# A nanobody on an ArsR family transcriptional regulator: swaps worked one at a time

The surface the binder covers is mostly helical. It has a greasy center, an acidic stretch on one side and several basic residues around the rest. It belongs to a bacterial ArsR family transcriptional regulator, one of a large family of DNA-binding proteins, and the sequence used here may be a single domain of it. The binder is a nanobody, a single antibody domain that reaches its target mainly through three loops, CDR1, CDR2 and CDR3.

Target sequence: MSKEEKIMTLHPQGKAGVNILKRRYDFIKDFFLKIVQEHGTITFEKLGDMAVDQLTESFDGKVLWYIVTVKLDLEVRGIIERIPKTSPHQLRMKN

Starting nanobody sequence: EVQLLESGGGLVQPGGSLRLSCAASGRTFGVKAYAWFRQAPGKERELVSEIFSRGKLDYADSVKGRFTISRDNSKNTLYLQMNSLKPEDTAVYYCNAFRIGDDGHTEYWGQGTLVTVSS

Residues are numbered sequentially along each chain shown, so the nanobody numbers do not follow an antibody numbering scheme.

The structures are computed, not measured, and so is every verdict on binding, which rests on how a structure prediction model rated the interface.

In the starting model, the nanobody's Phe52 (CDR2), Phe98 and Ile100 (both CDR3) cover the target's greasy center: Phe44, Val52, Leu64, Trp65 and Val68. The nanobody's Lys32 (CDR1) and Arg54 (CDR2) face the target's acids Glu45, Asp49 and Asp53. Its own acids, including Glu50 and Asp103, sit near the target's Lys62 and Arg82. Each step below makes one swap in the best design so far, the incumbent. Try to predict each result before reading it.

## Step 1: Asp102 to Trp

Asp102 is in CDR3. Its backbone hydrogen-bonds to the target's Lys71, and the residue also hydrogen-bonds to His89 and rests against it. What happens when this small acid becomes a large aromatic?

Result: The swap is predicted to destabilize the complex, so the starting design remains the incumbent. Trp102 only grazes Lys71, Arg82 and His89, and the nearby salt bridge from Asp103 to Arg82 disappears. New polar links to Lys62 form from Asn96 and Glu107, but they do not make up the difference. A likely reason is that a bulky, uncharged ring gives up the polar contacts that suit this basic edge.

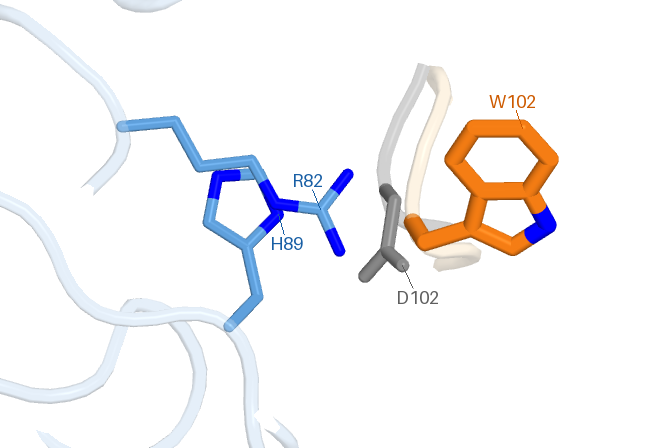
Asp102 to Trp, with the old side chain gray, the new one orange and the target's Arg82 and His89 blue. Here and below, any dashes link polar atoms that lie close in one sampled model; the description keeps to bonds found in a majority of the models.

## Step 2: Phe52 to Leu

Phe52, in CDR2, lies against the target's Val52 and Leu64. Leu is also greasy but has no ring. Is greasiness enough here?

Result: Binding is predicted to be severely impaired, and the incumbent stays. Leu52 still touches Val52 and Leu64, so the list of partners does not explain the drop. Elsewhere, Phe37 loses its packing on Lys62 while Glu107 gains a salt bridge to it. The smaller, ringless side chain probably fills the site less well.

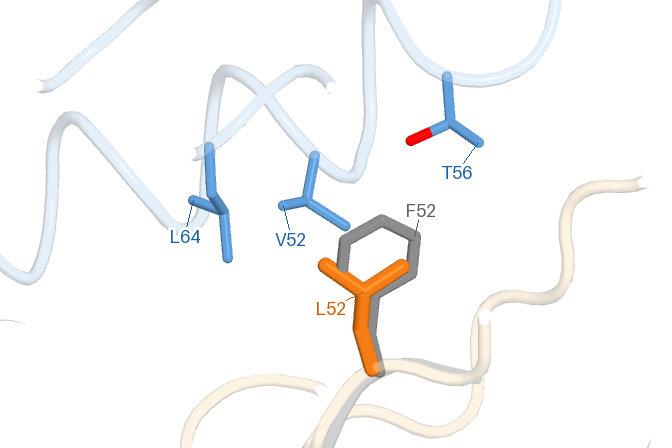
Phe52 to Leu, shown with the target's Val52, Thr56 and Leu64.

## Step 3: Phe98 to Asn

Phe98, in CDR3, covers the target's Leu64 and Trp65. What does a small polar side chain do in its place?

Result: This swap is expected to hurt binding badly, and it is not kept. The model cannot place Asn98 with any certainty, so no contact can be credited to it. The plausible reason is polarity: Asn offers little to a greasy patch that had been covered by an aromatic ring.

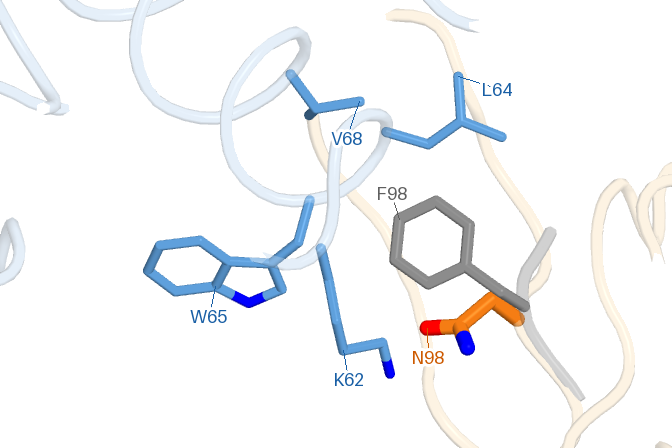
Phe98 to Asn, shown with the target's Lys62, Leu64, Trp65 and Val68.

## Step 4: Gly104 to Asn

Gly104, in CDR3, has no side chain and only brushes the target's Val68 and Leu72. Could a polar side chain find something useful to do there?

Result: The swap is predicted to diminish binding, and the incumbent holds. Asn104 makes only slight contact with Leu72, while much shifts around it. Lys32 moves to Asp49 and Asp102 picks up a hydrogen bond to Ser87, but Phe37 and Glu50 lose their packing on Lys62, and Arg54 loses its salt bridge to Asp49. Added bulk may be disturbing a close fit, though so many shifts at once leave the cause unclear.

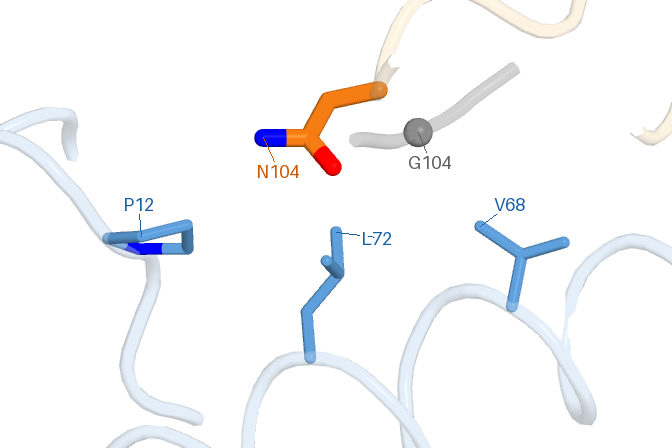
Gly104 to Asn, shown with the target's Pro12, Val68 and Leu72.

## Step 5: Asp58 to Glu

Asp58, at the end of CDR2, rests against the target's Thr56. Glu keeps the charge and adds length. Does the extra reach pay?

Result: It is predicted to impair binding, so Asp58 stays. Glu58 touches the same Thr56 and finds no new partner. The contacts do not account for the loss; the longer side chain may simply fit less well.

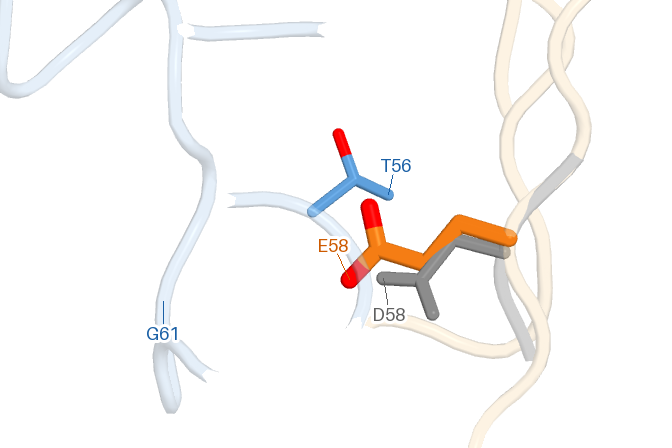
Asp58 to Glu, shown with the target's Thr56 and Gly61.

## Step 6: Lys32 to Arg

Lys32, in CDR1, forms a salt bridge with the target's Glu45. Arg carries the same positive charge on a larger, flatter end group. Does the type of positive charge matter?

Result: The swap is predicted to improve binding, and the design carrying Arg32 becomes the incumbent. Arg32 pairs with Asp49 instead of Glu45. Both are acids, so the charge match is kept, and the likely advantage is that Arg's broader charged group can engage this acidic stretch more fully.

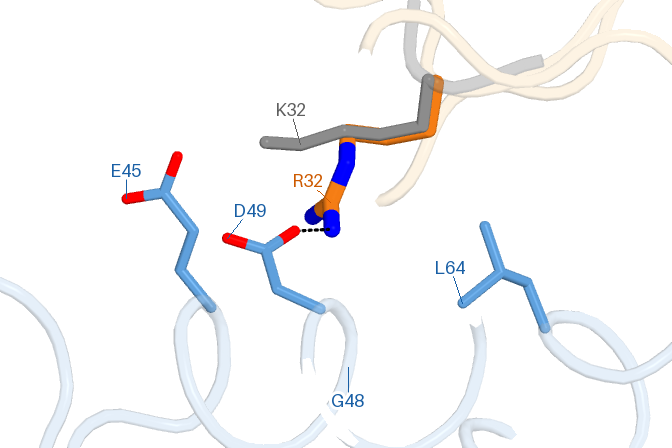
Lys32 to Arg, shown with the target's Glu45, Gly48, Asp49 and Leu64.

## Step 7: Phe52 to Tyr

With Arg32 in place, the work returns to Phe52, which still covers Val52 and Leu64. Tyr keeps the ring and adds a hydroxyl. Is the ring all that counts?

Result: The complex is predicted to be destabilized, though not as drastically as with Leu in step 2. Phe52 is retained. Tyr52 meets the same two residues, so the contacts alone are silent. The added hydroxyl probably sits poorly against greasy neighbors.

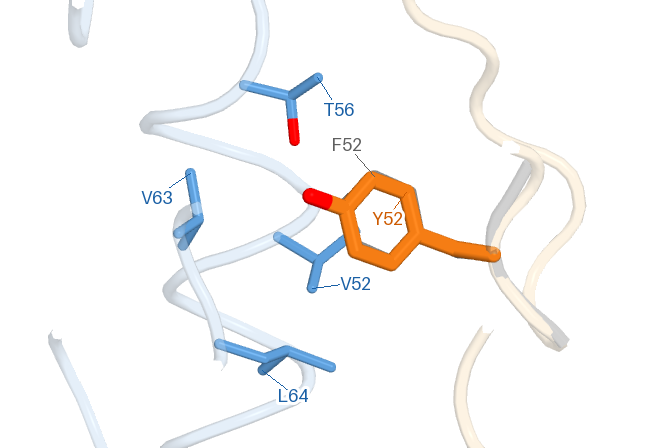
Phe52 to Tyr, shown with the target's Val52, Thr56, Val63 and Leu64.

## Step 8: Arg32 to Val

The incumbent's Arg32 holds a salt bridge to the target's Asp49. Leu64 is also nearby. Could a greasy side chain do as well by turning to Leu64?

Result: No; the swap is expected to hurt, and Arg32 is kept. Val32 does lie against Leu64, and Phe98 gains contact with Lys62, but the salt bridge to Asp49 is gone, as is the backbone hydrogen bond from Asp102 to Lys71. Losing a positive charge beside the target's acids is the likeliest cost.

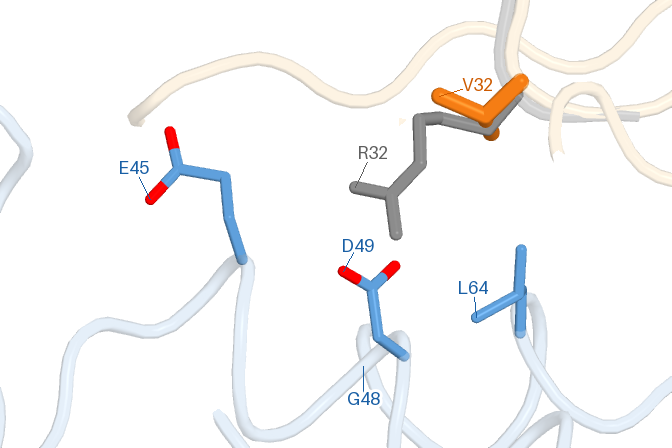
Arg32 to Val, shown with the target's Glu45, Gly48, Asp49 and Leu64.

## Step 9: Gly104 to Thr

Gly104 still brushes Val68 and Leu72. Thr is compact and part greasy, part polar. Does it suit the spot better than Asn did?

Result: Binding is again predicted to be impaired, and the incumbent keeps its Gly. Thr104 holds no lasting contact with the target, and Asp102's backbone hydrogen bond to Lys71 is lost. As with Asn, the side chain seems to add bulk without earning a contact.

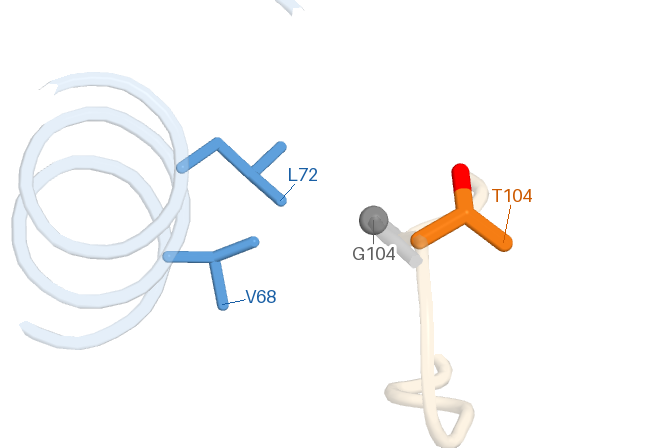
Gly104 to Thr, shown with the target's Val68 and Leu72.

## Step 10: Glu50 to Arg

Glu50, in CDR2, rests against the target's Lys62. What follows if its charge is reversed?

Result: The swap is predicted to diminish binding and is dropped. Arg50 puts a positive charge close to the positive Lys62, and Asp103's salt bridge to Arg82 is also lost. Repulsion between like charges is the simplest explanation.

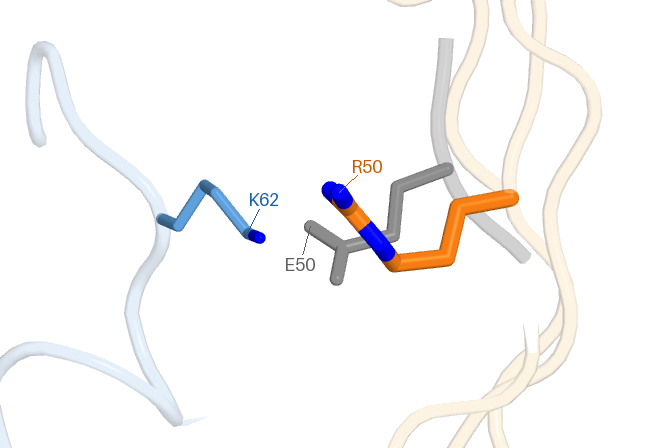
Glu50 to Arg, shown with the target's Lys62.

## Step 11: Phe52 to Val

Phe52 once more covers Val52 and Leu64. Val is greasy like Leu, but shorter. How does it compare?

Result: It is predicted to destabilize the complex severely, so Phe52 remains. Val52 of the nanobody reaches the target's own Val52 but not Leu64. Phe98 gains contact with Lys62, while Arg54 loses its salt bridge to Asp49. The side chain is probably too small to cover the patch.

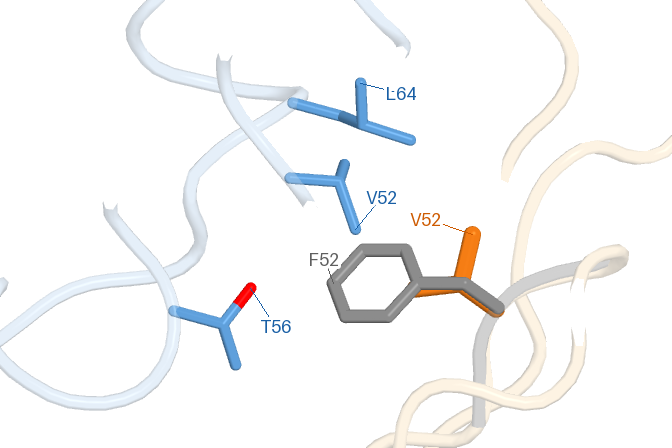
Phe52 to Val, shown with the target's Val52, Thr56 and Leu64.

## Step 12: Glu107 to Tyr

Glu107, near the end of CDR3, only grazes the target's Lys62 and Trp65. Tyr could cover both more fully. Is more contact better?

Result: Here the prediction is a large loss of binding, and Glu107 stays. Tyr107 does pack against Lys62 and Trp65, yet Asp103's salt bridge to Arg82 vanishes. The swap also removes a negative charge beside a Lys, which may cost more than the new packing returns.

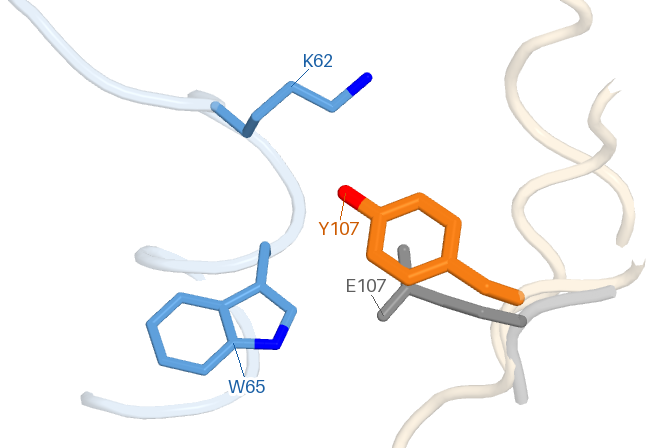
Glu107 to Tyr, shown with the target's Lys62 and Trp65.

## Step 13: Phe52 to Ser

One more swap at Phe52, still set against Val52 and Leu64: Ser is both small and polar. What remains of the contact?

Result: Very little, and binding is expected to be hurt badly. The incumbent stands. Ser52 just touches Val52 and no longer reaches Leu64, while Phe98 gains contact with Lys62. Ser lacks both the size and the greasiness this spot appears to need.

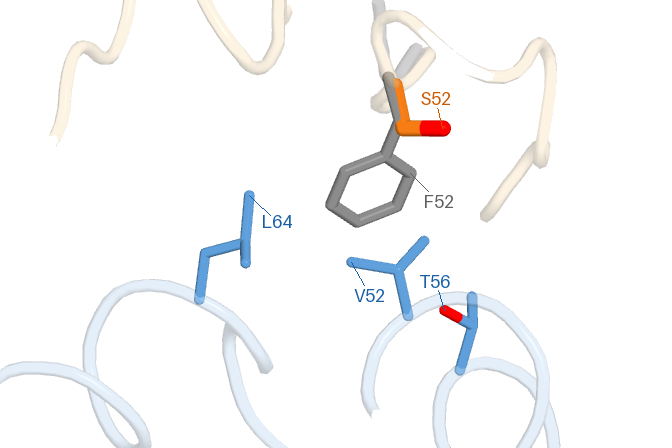
Phe52 to Ser, shown with the target's Val52, Thr56 and Leu64.

## Step 14: Phe98 to Met

Phe98 covers Leu64 and Trp65. Met is greasy and fairly large but has no ring. Is it an adequate stand-in?

Result: Not according to the model, which predicts impaired binding, though less severely than for Asn in step 3. Phe98 is kept. Met98 packs against the same two residues, so the difference is not in the partners. The missing aromatic ring is a reasonable suspect.

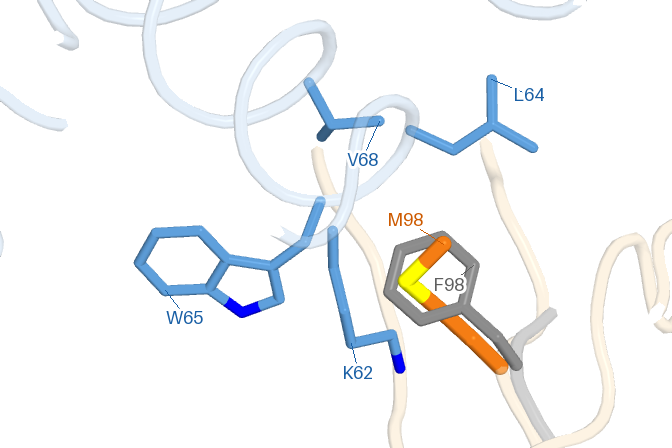
Phe98 to Met, shown with the target's Lys62, Leu64, Trp65 and Val68.

## Step 15: Ile100 to Val

Ile100, in CDR3, sits among the target's Phe44, Leu64 and Val68. Val is the same kind of side chain, one carbon shorter. Does that carbon matter?

Result: Hardly at all; the swap is predicted neither to boost nor to diminish binding noticeably, and with no gain the incumbent stays. Val100 keeps Phe44 and Val68 but lets go of Leu64. The two side chains are so alike in shape and greasiness that a near tie is unsurprising.

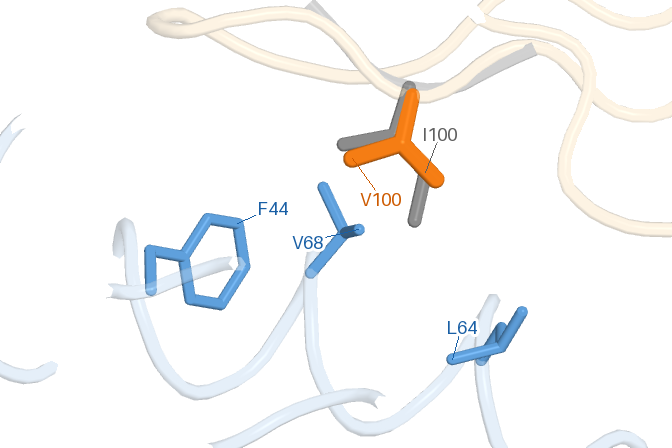
Ile100 to Val, shown with the target's Phe44, Leu64 and Val68.

## Step 16: Gly104 to Arg

Gly104 brushes Val68 and Leu72, with the target's Lys15 not far off. What does a long, positively charged side chain do here?

Result: It is predicted to destabilize the complex strongly, more so than Asn or Thr did, and Gly104 survives. Arg104 ends up near Lys15, another positive charge. Bulk and like-charge repulsion probably both count against it.

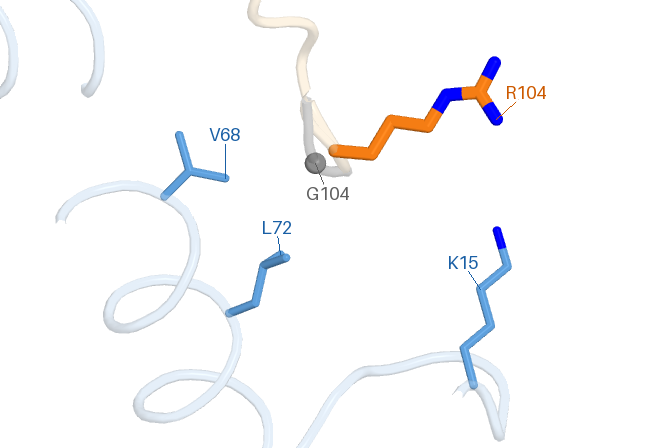
Gly104 to Arg, shown with the target's Lys15, Val68 and Leu72.

## Step 17: Arg32 to Thr

Arg32 pairs with Asp49. Thr is small, polar and uncharged. Can it hold the position?

Result: The swap is expected to hurt binding greatly, even more than Val did, so Arg32 stays. Thr32 rests against Leu64 and the salt bridge to Asp49 is gone. As with Val, the lost positive charge is the likely cause.

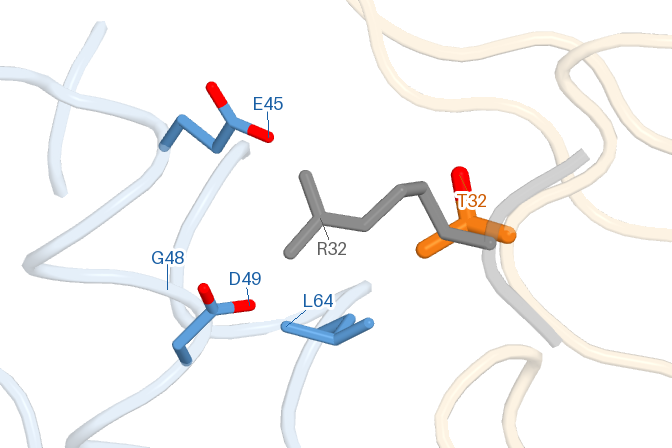
Arg32 to Thr, shown with the target's Glu45, Gly48, Asp49 and Leu64.

## Step 18: Arg54 to Asn

Arg54, in CDR2, lies against the target's Asp49 and forms salt bridges with both Asp49 and Asp53. Asn is shorter and uncharged. What is the price of giving up those charges?

Result: None, it seems: the swap is predicted to boost binding, and the design with Asn54 becomes the incumbent. Asn54 makes a hydrogen bond to Asp53, while Asp102's backbone hydrogen bond to Lys71 is lost. On contacts alone this gain is hard to explain. One possibility is that, with Arg32 already near Asp49, a compact polar side chain serves better than a second long, charged one.

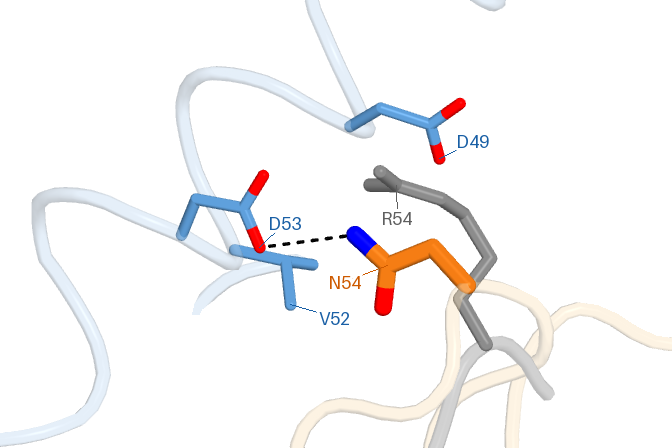
Arg54 to Asn, shown with the target's Asp49, Val52 and Asp53.

## Step 19: Phe29 to Ser

Phe29, in CDR1, has no lasting contact with the target. Does replacing it with a small polar residue change anything?

Result: Binding is predicted to stay about the same, and the incumbent is unchanged. Ser29 makes no lasting contact either, though Ile100 loses its packing on Leu64. A residue away from the interface would be expected to have little direct effect.

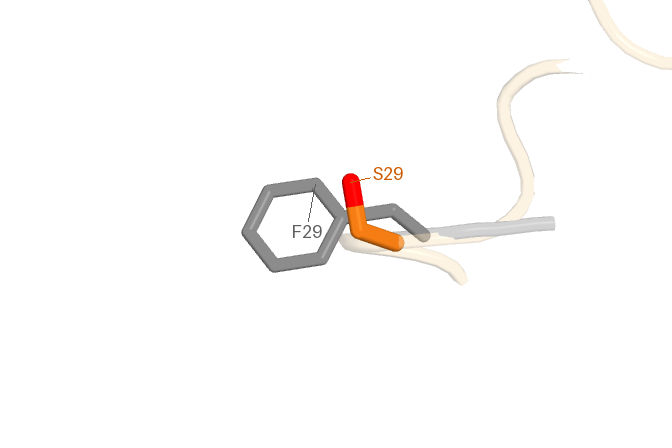
Phe29 to Ser, with no target residue close enough to be drawn.

## The design that stands at the end

The best design carries two swaps, Lys32 to Arg and Arg54 to Asn. Together they are predicted to make binding far stronger than in the starting design.

Final nanobody sequence: EVQLLESGGGLVQPGGSLRLSCAASGRTFGVRAYAWFRQAPGKERELVSEIFSNGKLDYADSVKGRFTISRDNSKNTLYLQMNSLKPEDTAVYYCNAFRIGDDGHTEYWGQGTLVTVSS

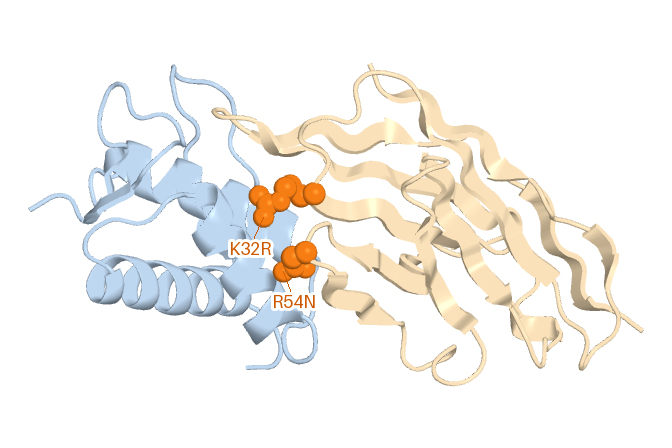
The whole final complex, with the target pale blue, the nanobody pale orange and the side chains that differ from the start, Arg32 and Asn54, as orange spheres.

## What this target wants from a binder

The predictions favor an aromatic, greasy core. At position 52, against the target's Val52 and Leu64, Phe outranks Tyr, and Leu, Val and Ser all fall far behind. At position 98, against Leu64 and Trp65, Phe outranks Met and, by a wider margin, Asn. Position 100, facing Phe44, Leu64 and Val68, is more forgiving: Ile and Val come out nearly equal, though nothing polar was tried there.

Beside the target's acids, position 32 favors a positive charge, with Arg ahead of Lys and both Val and Thr worse than Arg. In the final model, Arg32 bonds to Glu45 and pairs with Asp49. Position 54 favors short, polar Asn over Arg, but that rests on one comparison whose contacts do not fully explain it.

Near the target's Lys62, the predictions favor keeping acids. Reversing the charge at position 50 hurts, and so does replacing Glu107 with Tyr, though each swap also cost a salt bridge elsewhere. In the final model, Glu107 pairs with Lys62 and Asp102 with Arg82. Trp at position 102 did poorly, again with changes nearby that blur the cause.

Position 104 favors Gly: Asn, Thr and Arg all lose, with Arg the worst. Position 58 favors Asp over the longer Glu. The things to avoid, then, are polar or undersized side chains over the greasy center, added bulk at position 104, and positive charge close to the target's Lys15 or Lys62.